A binder at this site faces a mixed chemical problem: the surface combines proline-rich loops, exposed backbone groups, nonpolar side chains and charges of both signs. Covering it means displacing water, a cost that close fit and well-placed polar partners must repay. The target is a TNase-like domain-containing protein from Hyphomonadaceae, and the binder is a helical minibinder of 85 residues. All structures and binding effects described here are computed, not measured.

Target sequence: MRWIYWAIFLGVLAFAASATTDRSGNARMAENIYWSDGDSGRIDGQPFRLANVDSPETGGVGARGGARCEAEREIGYEAKEFIVALTRSADVQIAHSYGEDRYGRLVVDLTVNGRSLAEIGMEAGHYQPWPHRGQRALAPKPDWCGQLMASLD

Starting binder: DEEDEEEEIEEEFYEIFEEMQELLQEVRGDPEIYKEVLKLFVKLLRLYMNVRRSGSVDVEAVREKLREYRKKFMEIAKEYRRKRR

The two are predicted to dock like this:
């Protein structure tokens, strides 16, 4: 007789080797979160990236991995400011971990006071969906420049 | 077999995700339509995540949902494109 299922499917035991998870029904708390941009940063010193969303880049136009236009950079900083304010003094938890990406970042879903952070950001206009399965993108990367550039015409 | 069906469903998701991403980009200049498309995209993403996390998948129910979502966003796209001409 094995009742291991209900204790495990509360979403935590599959990650015992890769994450410290409190089995009392709590997801891992993110006590110290630092945002590098709108969708990535460090949690308790560990690099992370939000799963299945994209945020505008904040890097300089022309830099590797930077914004493709100045407008993207500007709204990228707006997204960063939003997410910093949203997570300040809030109960932030890692609700799900998909493991590490090729850069060693933890790929995660986060909650803020029990609500999906990705969905809050998408509703606020700071994220767009960018679904993945492991390393495979299931949709083109969002273009944060295209609509604005066309409207300047 | 069951693995082949799961691969077919994933390819159907990929096709719809690509189309919705393109539509979302197309309609970003109209906040009301953008919100409408985004709501559908979020629902599609939730469906995908549920399928990925389930040990057992009702393929017919998922395909019906995919057809429903595709029909809805295609109608939105048609109306948006007609109005913007």
């Amino acid at each position: 007789m094995r009742w291991i299922y209900w204790a495990i499917f509360l979403g935590v035991l599959a990650f015992a080797a890769s994450a410290t998870t409190d089995r009392s029904g709590n997801a891992r708390m993110a006590e110290n979160i630092y945002w590098s941009d709108g969708d990535s940063g460090r949690i308790d010193g560990q690099p992370f990236r939000l799963a299945n969303v994209d945020s505008p880049e904040t890097g300089g136009v022309g830099a590797r991995g930077g914004a493709r236009c100045e407008a993207e950079r500007e709204i990228g900083y707006e997204a960063k400011e939003f997410i910093v304010a949203l997570t300040r003094s809030a109960d932030v938890q890692i609700a799900h971990s998909y493991g590490e990406d090729r850069y060693g970042r933890l790929v995660v879903d986060l909650t803020v006071n029990g609500r999906s952070l990705a969905e809050i950001g998408m509703e606020a206009g700071h994220y767009q969906p960018w679904p993945h399965r492991g390393q495979r993108a299931l949709a083109p990367k969002p273009d944060w420049c295209g609509q604005l550039m066309a409207s300047l015409d | 077999d069951e693995e082949d069906e799961e691969e077919e469903i994933e390819e159907e998701f990929y096709e719809i995700f690509e189309e919705m991403q393109e539509l979302l980009q197309e309609v970003r200049g109209d906040p009301e339509i953008y919100k409408e498309v985004l709501k559908l995209f979020v629902k599609l993403l939730r469906l995908y995540m549920n399928v990925r996390r389930s040990g057992s998948v009702d393929v017919e129910a998922v395909r019906e949902k995919l057809r429903e979502y595709r029909k809805k966003f295609m109608e939105i796209a048609k109306e948006y494109r007609r109005k913007r001409r």

Every change is made in the binder. Each mutant is compared with the parent, the best design up to that point.

## Mutant 1

Q: What do E11D, R28I, Y48F and R53H do to the starting design?

A: Predicted binding is greatly reduced, and the mutant cannot be placed reliably. In the parent, E11 and R53 form salt bridges with target R136 and D109, R28 hydrogen-bonds to the target D143 backbone, and Y48 rests against target L138. Shortening an acid and removing both arginines may weaken the polar anchoring.

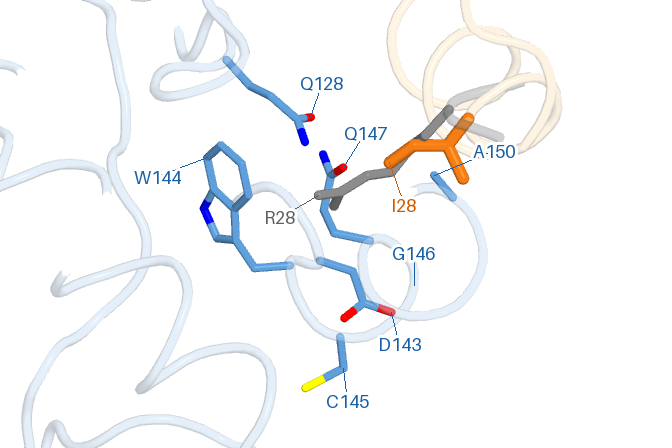
R28I near target D143 and Q147, with the old side chain gray, the new one orange and target residues blue. Throughout, dashed lines are the polar contacts of just the one model drawn; a bond that most other predictions lack is treated as absent in the text.

## Mutant 2

Q: How does the binder fare with R28A, R53I and K72E?

A: The set is predicted to be highly damaging, and the binder moves. A28 still meets target Q147 but cannot hydrogen-bond to D143. I53 lies against target H96, giving up arginine's bonds to Y98 and D109. Binder position 72 has no lasting contact either way, so the lost arginines are the likelier cause.

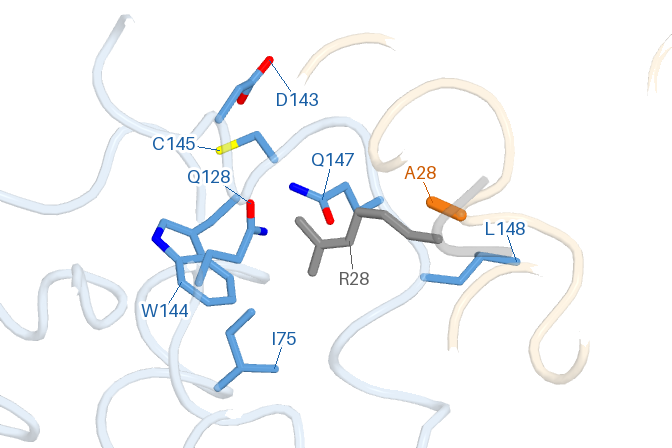
R28A with target D143 and Q147.

## Mutant 3

Q: What follows from Y14M, F17I, Q21Y and R28F?

A: They are predicted to be strongly deleterious, leaving no dependable model of the complex. On helix 1 of the parent, Y14 and F17 cover target L138, with F17 also reaching P131. Q21 and R28 hydrogen-bond to the target backbone. Removing both rings and both donors plausibly disrupts the fit.

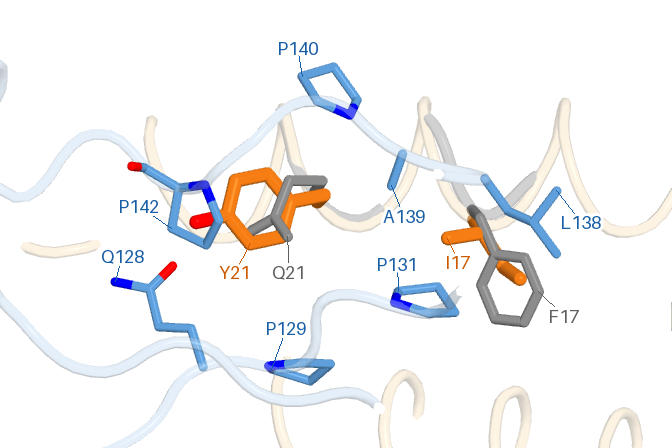
Q21Y and F17I near target P129, P131 and L138, with the mutant laid onto the parent's pose.

## Mutant 4

Q: What is the effect of E11S, Y34R, L38H and M49F?

A: Predicted binding is sharply reduced, and the binder's position becomes uncertain. Serine cannot reproduce E11's salt bridge to target R136, and polar histidine may suit target M122 and P129 less than L38 does. Binder Y34 and M49 only graze the target, so their contacts explain little.

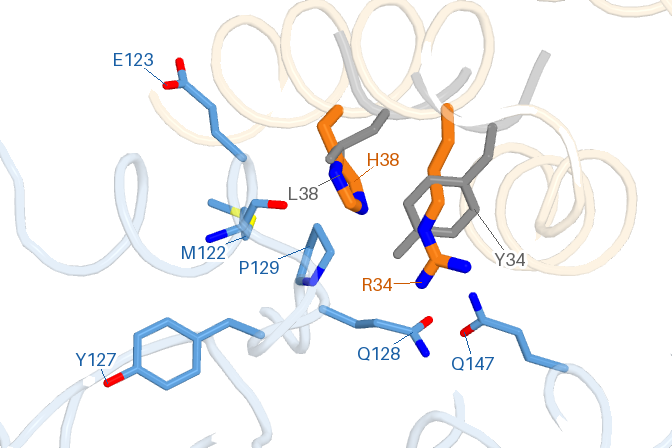
Y34R and L38H near target M122, Y127 and P129.

## Mutant 5

Q: What happens with E18Q, L24H and Q25N on helix 1?

A: Predicted binding is greatly improved, and this mutant becomes the parent. Q18 and H24 keep their predecessors' contacts with target P140 and Q128, while the shorter N25 hydrogen-bonds to target Q147 instead of Q128. Binder Y14 gains target A139 and P140, and E10 replaces E11 as the partner of target R136. Helix 1 may sit better overall, though no single change can be credited.

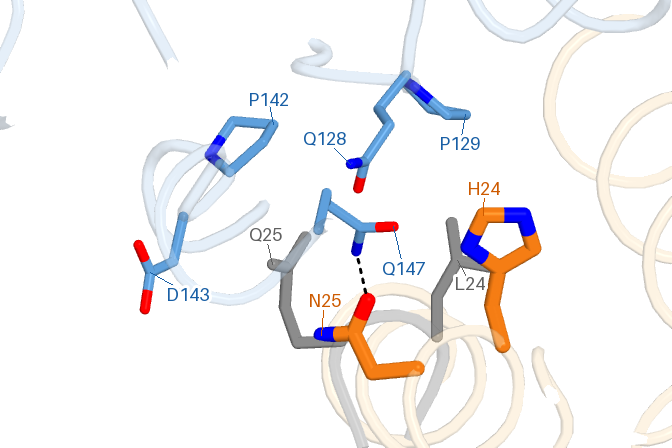
Q25N and L24H with target Q128 and Q147.

## Mutant 6

Q: How do M49T, G55E, V57I and V59F affect the parent?

A: They are predicted to be advantageous, and all four are carried forward. T49, like methionine, only brushes target N52, Y98 and D109, and the other three positions make no persistent contact. Binder R28 gains a hydrogen bond to target Q147, but the changed residues' own contacts do not explain the gain.

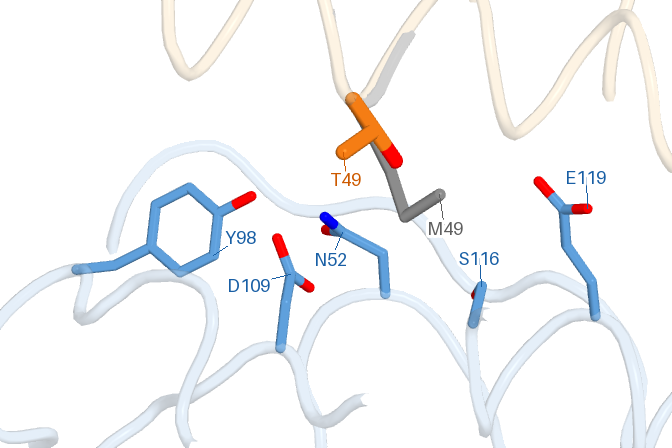
M49T near target N52, Y98 and D109.

## Mutant 7

Q: What comes of R28Y, R52Y and R53K?

A: Predicted binding is reduced. Y28 touches target Q147 but loses arginine's hydrogen bonds to it and to the G146 backbone. Y52 stays against target R133 and trades Y98 for L138. K53 preserves the salt bridge to target D109, so keeping that charge pair is not enough here.

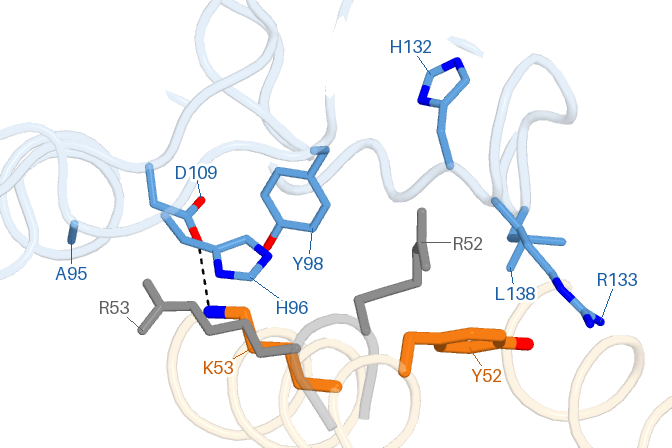
R53K and R52Y with target Y98, D109, R133 and L138.

## Mutant 8

Q: How do F13V, Y14E, F41L and R53L perform together?

A: They are predicted to be deleterious, and the binder settles differently. E14 gains a salt bridge to target R136 but keeps only L138 from the A137–P140 stretch that tyrosine covers. L41 loses target M122, L53 cannot pair with target D109, and V13 gives up a marginal contact. The new bridge apparently cannot offset these losses.

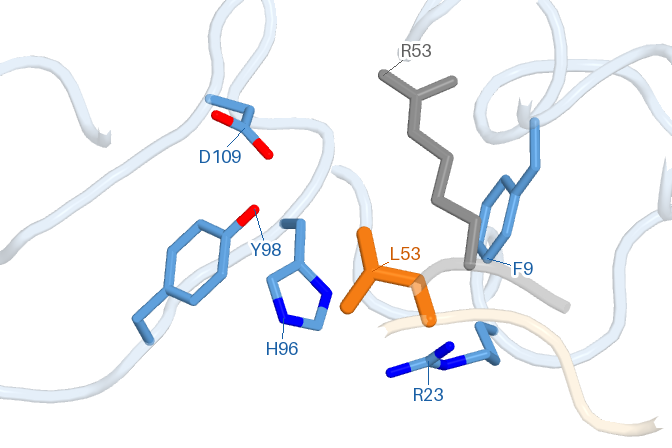
R53L near target H96, Y98 and D109, with the parent laid onto the new pose.

## Mutant 9

Q: What do Y14Q, L45K and Y48A produce?

A: A large reduction in predicted binding. Q14 retains only target L138. The parent's Y48 fits among target N52, P131, H132 and L138 and hydrogen-bonds to the H132 backbone, whereas alanine hardly reaches the surface. K45 leaves target P129 and pairs with D109, but burying its charge beside V53 and M122 may be costly.

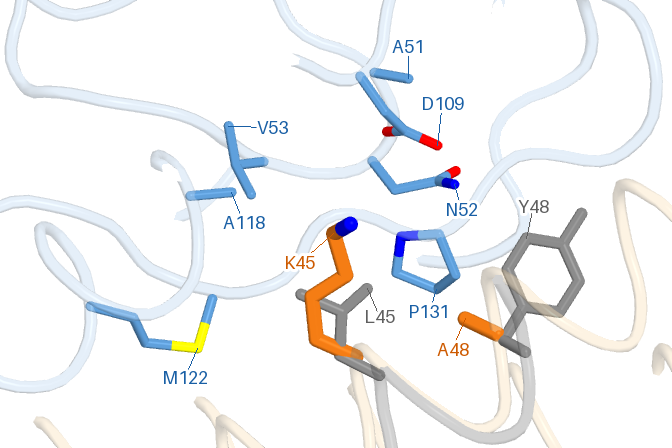
L45K and Y48A with target N52, D109, M122 and P131.

## Mutant 10

Q: What is the result of E10R, R28K, L45V and R46Y?

A: The combination is predicted to be severely damaging, with no trustworthy binding arrangement. The parent's E10 pairs with target R133 and R136, which would probably repel an arginine. The other changes also disturb R28's hydrogen bonds, L45's contact with target P129 and R46's salt bridge to target E119.

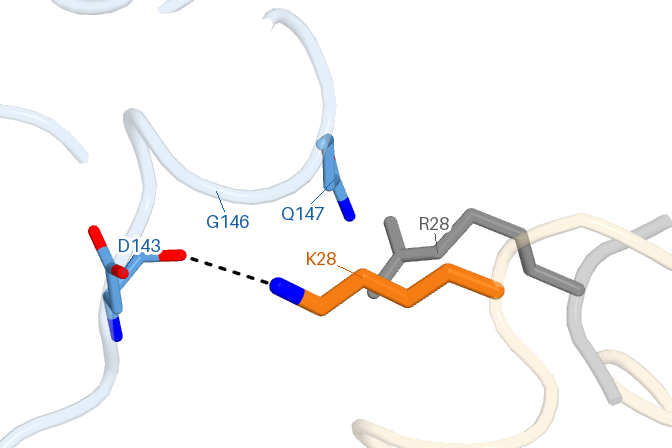
R28K near target D143, G146 and Q147.

## Mutant 11

Q: Where do Q18R, R28E and T49Q leave the design?

A: Predicted binding is reduced. R18 still lies against target P140, and binder position 49 remains peripheral. E28 keeps a hydrogen bond to target Q147 but loses the one to the G146 backbone. A carboxylate cannot donate to a backbone carbonyl, which may account for part of the decline.

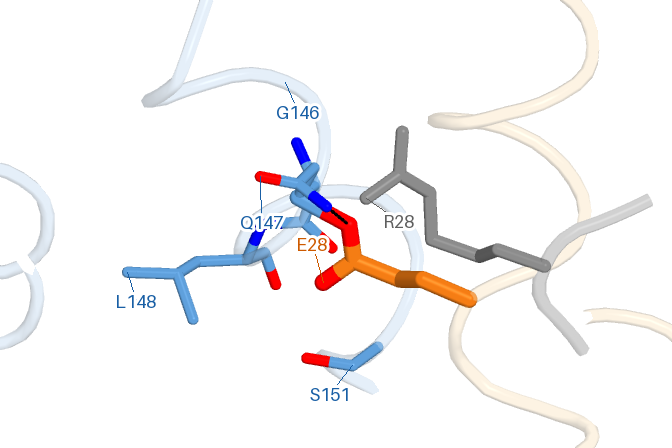
R28E with target G146 and Q147.

## Mutant 12

Q: How does the parent respond to R28Q, F41I, T49E and R53F?

A: These changes are predicted to be highly deleterious, and no credible placement emerges. They remove R28's long reach, the F41 ring over target M122 and P129, and R53's charge. With E49 also adding an acid near target D109, attraction there may turn into repulsion.

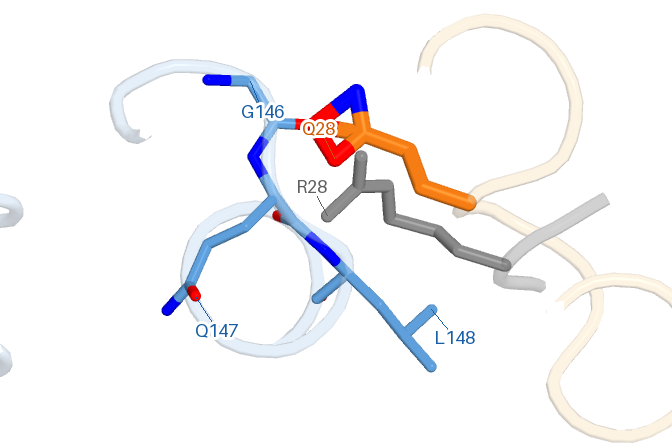
R28Q near target G146, Q147 and L148.

## Mutant 13

Q: What happens with Y14R, N25I and Y48H?

A: The trio is predicted to be damaging, and the binder repositions. R14 holds only target L138, I25 loses the hydrogen bond to target Q147, and H48 merely skims target H132 and L138. Histidine's smaller ring seems unable to fill tyrosine's place. Binder E10 also loses its salt bridges.

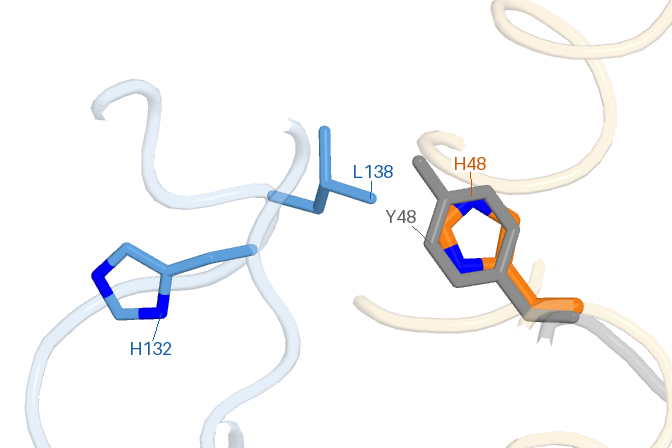
Y48H near target H132 and L138, with the parent laid onto the new pose.

## Mutant 14

Q: What do F17W, Q18R and R28E do in combination?

A: Predicted binding is reduced. The larger W17 keeps target P129 and P131 and adds A139, while R18 stays on target P140. E28 touches target Q147 without hydrogen bonding. Mutant 11 shares Q18R and R28E and also declines, which points toward that pair more than the tryptophan.

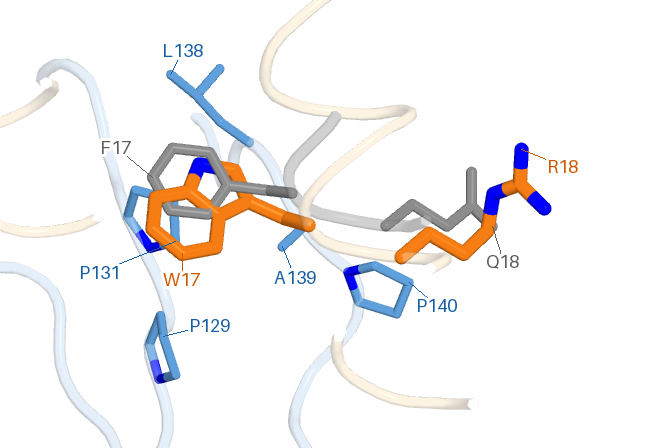
F17W and Q18R with target P129, P131, A139 and P140.

## Mutant 15

Q: What is the outcome of E10K, R28E, L38P and F41R?

A: A steep reduction in predicted binding. K10 puts positive charge beside target R133, where glutamate forms a salt bridge, and E28 scarcely reaches target Q147. P38 loses target M122 and E123 and may distort helix 2. R41 hydrogen-bonds to target Q128 but also abandons M122, leaving that nonpolar side chain less covered.

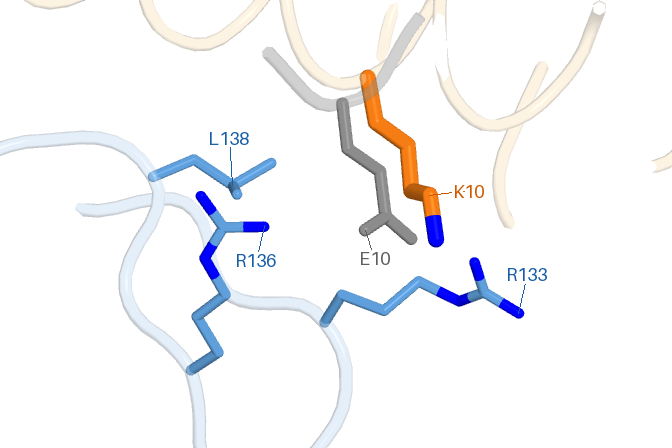
E10K with target R133, R136 and L138.

## Mutant 16

Q: How do F17W, Q18V, F41Y and R46A fare?

A: They are predicted to be neutral, so the parent is kept. W17 and Y41 preserve the ring contacts with target P129, P131 and M122, and W17 adds L138. V18 only grazes target P140, A46 gives up the salt bridge to target E119, and binder Y14 loses part of its coverage. These contacts appear dispensable here, unless the new rings compensate.

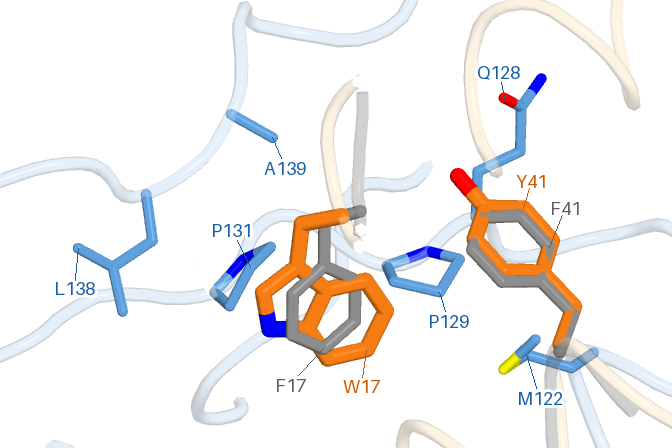
F17W and F41Y with target M122, P129, P131 and L138.

## Mutant 17

Q: What follows from Y14L, F17L, R46E and R53D?

A: Predicted binding is greatly reduced, and the binder is displaced. L17 keeps target P129 and P131, but L14 reaches only L138. E46 now faces the similarly charged target E119, and D53 loses target D109. Since mutant 16 tolerates alanine at 46, repulsion may matter more there than the missing bridge.

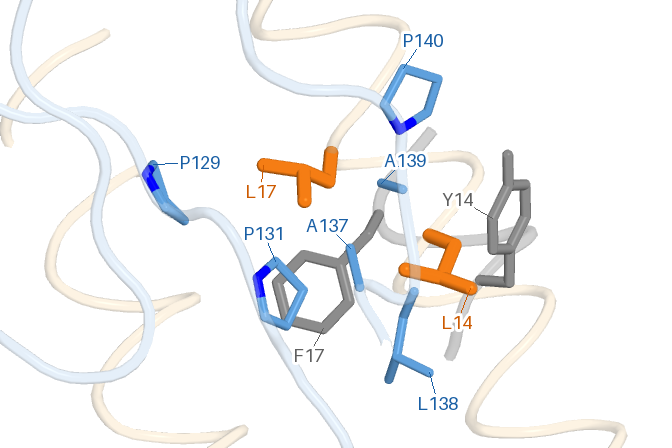
Y14L and F17L with target P129, P131, L138 and P140.

## Mutant 18

Q: What is the effect of Q21T, R46W and R53Y?

A: They are predicted to be strongly damaging, and the binder's seating changes. T21 touches target A139 and P140 but loses glutamine's hydrogen bond to the P140 backbone. W46 hydrogen-bonds to target E119, and Y53 lies against target H96 and Y98, but neither forms a salt bridge. Added bulk seems a poor substitute for the charge pairing.

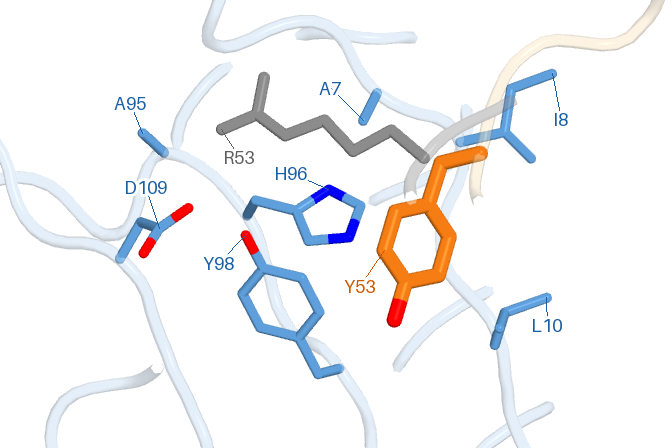
R53Y with target H96, Y98 and D109.

## What the target asks of a binder

The best design is mutant 6, which carries E18Q, L24H, Q25N, M49T, G55E, V57I and V59F. Its modelled interface is confident, and its predicted binding is greatly improved over the start.

Final binder: DEEDEEEEIEEEFYEIFQEMQELHNEVRGDPEIYKEVLKLFVKLLRLYTNVRRSESIDFEAVREKLREYRKKFMEIAKEYRRKRR

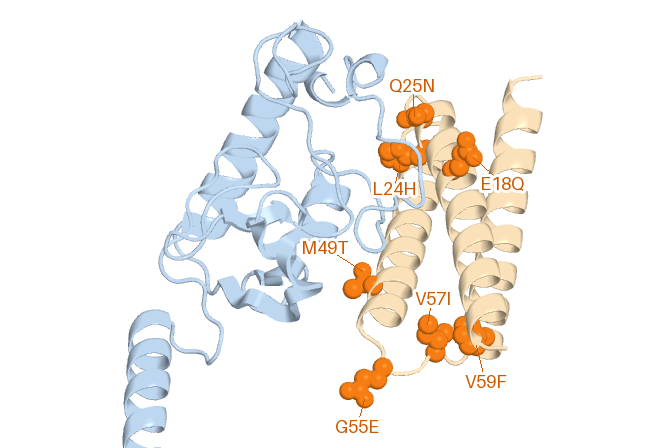
The final complex, with the target pale blue, the binder pale orange and side chains that differ from the start as orange spheres.

Because changes come in groups, individual preferences are inferences. The predictions favor an aromatic center: binder Y14 along target A137–P140, Y48 beside target P131 and H132, and rings at 17 and 41 over the target's prolines and M122. Tryptophan at 17 and tyrosine at 41 appear tolerated. Binder L38, V42 and L45 complete the nonpolar cover.

Around that center, they favor an acid at binder position 10 facing target R133 and R136, arginine at 28 for target G146 and Q147, and arginine at 53 for target D109. Every mutant replacing one of these three fares worse. Binder Q21 and N25 supply further hydrogen bonds, and N25 is best kept with Q18 and H24, while R46 appears more negotiable.

The predictions argue against shrinking the central rings, putting charged residues or proline into the nonpolar patch, and placing positive charge near target R133 or negative charge near target D109 and E119.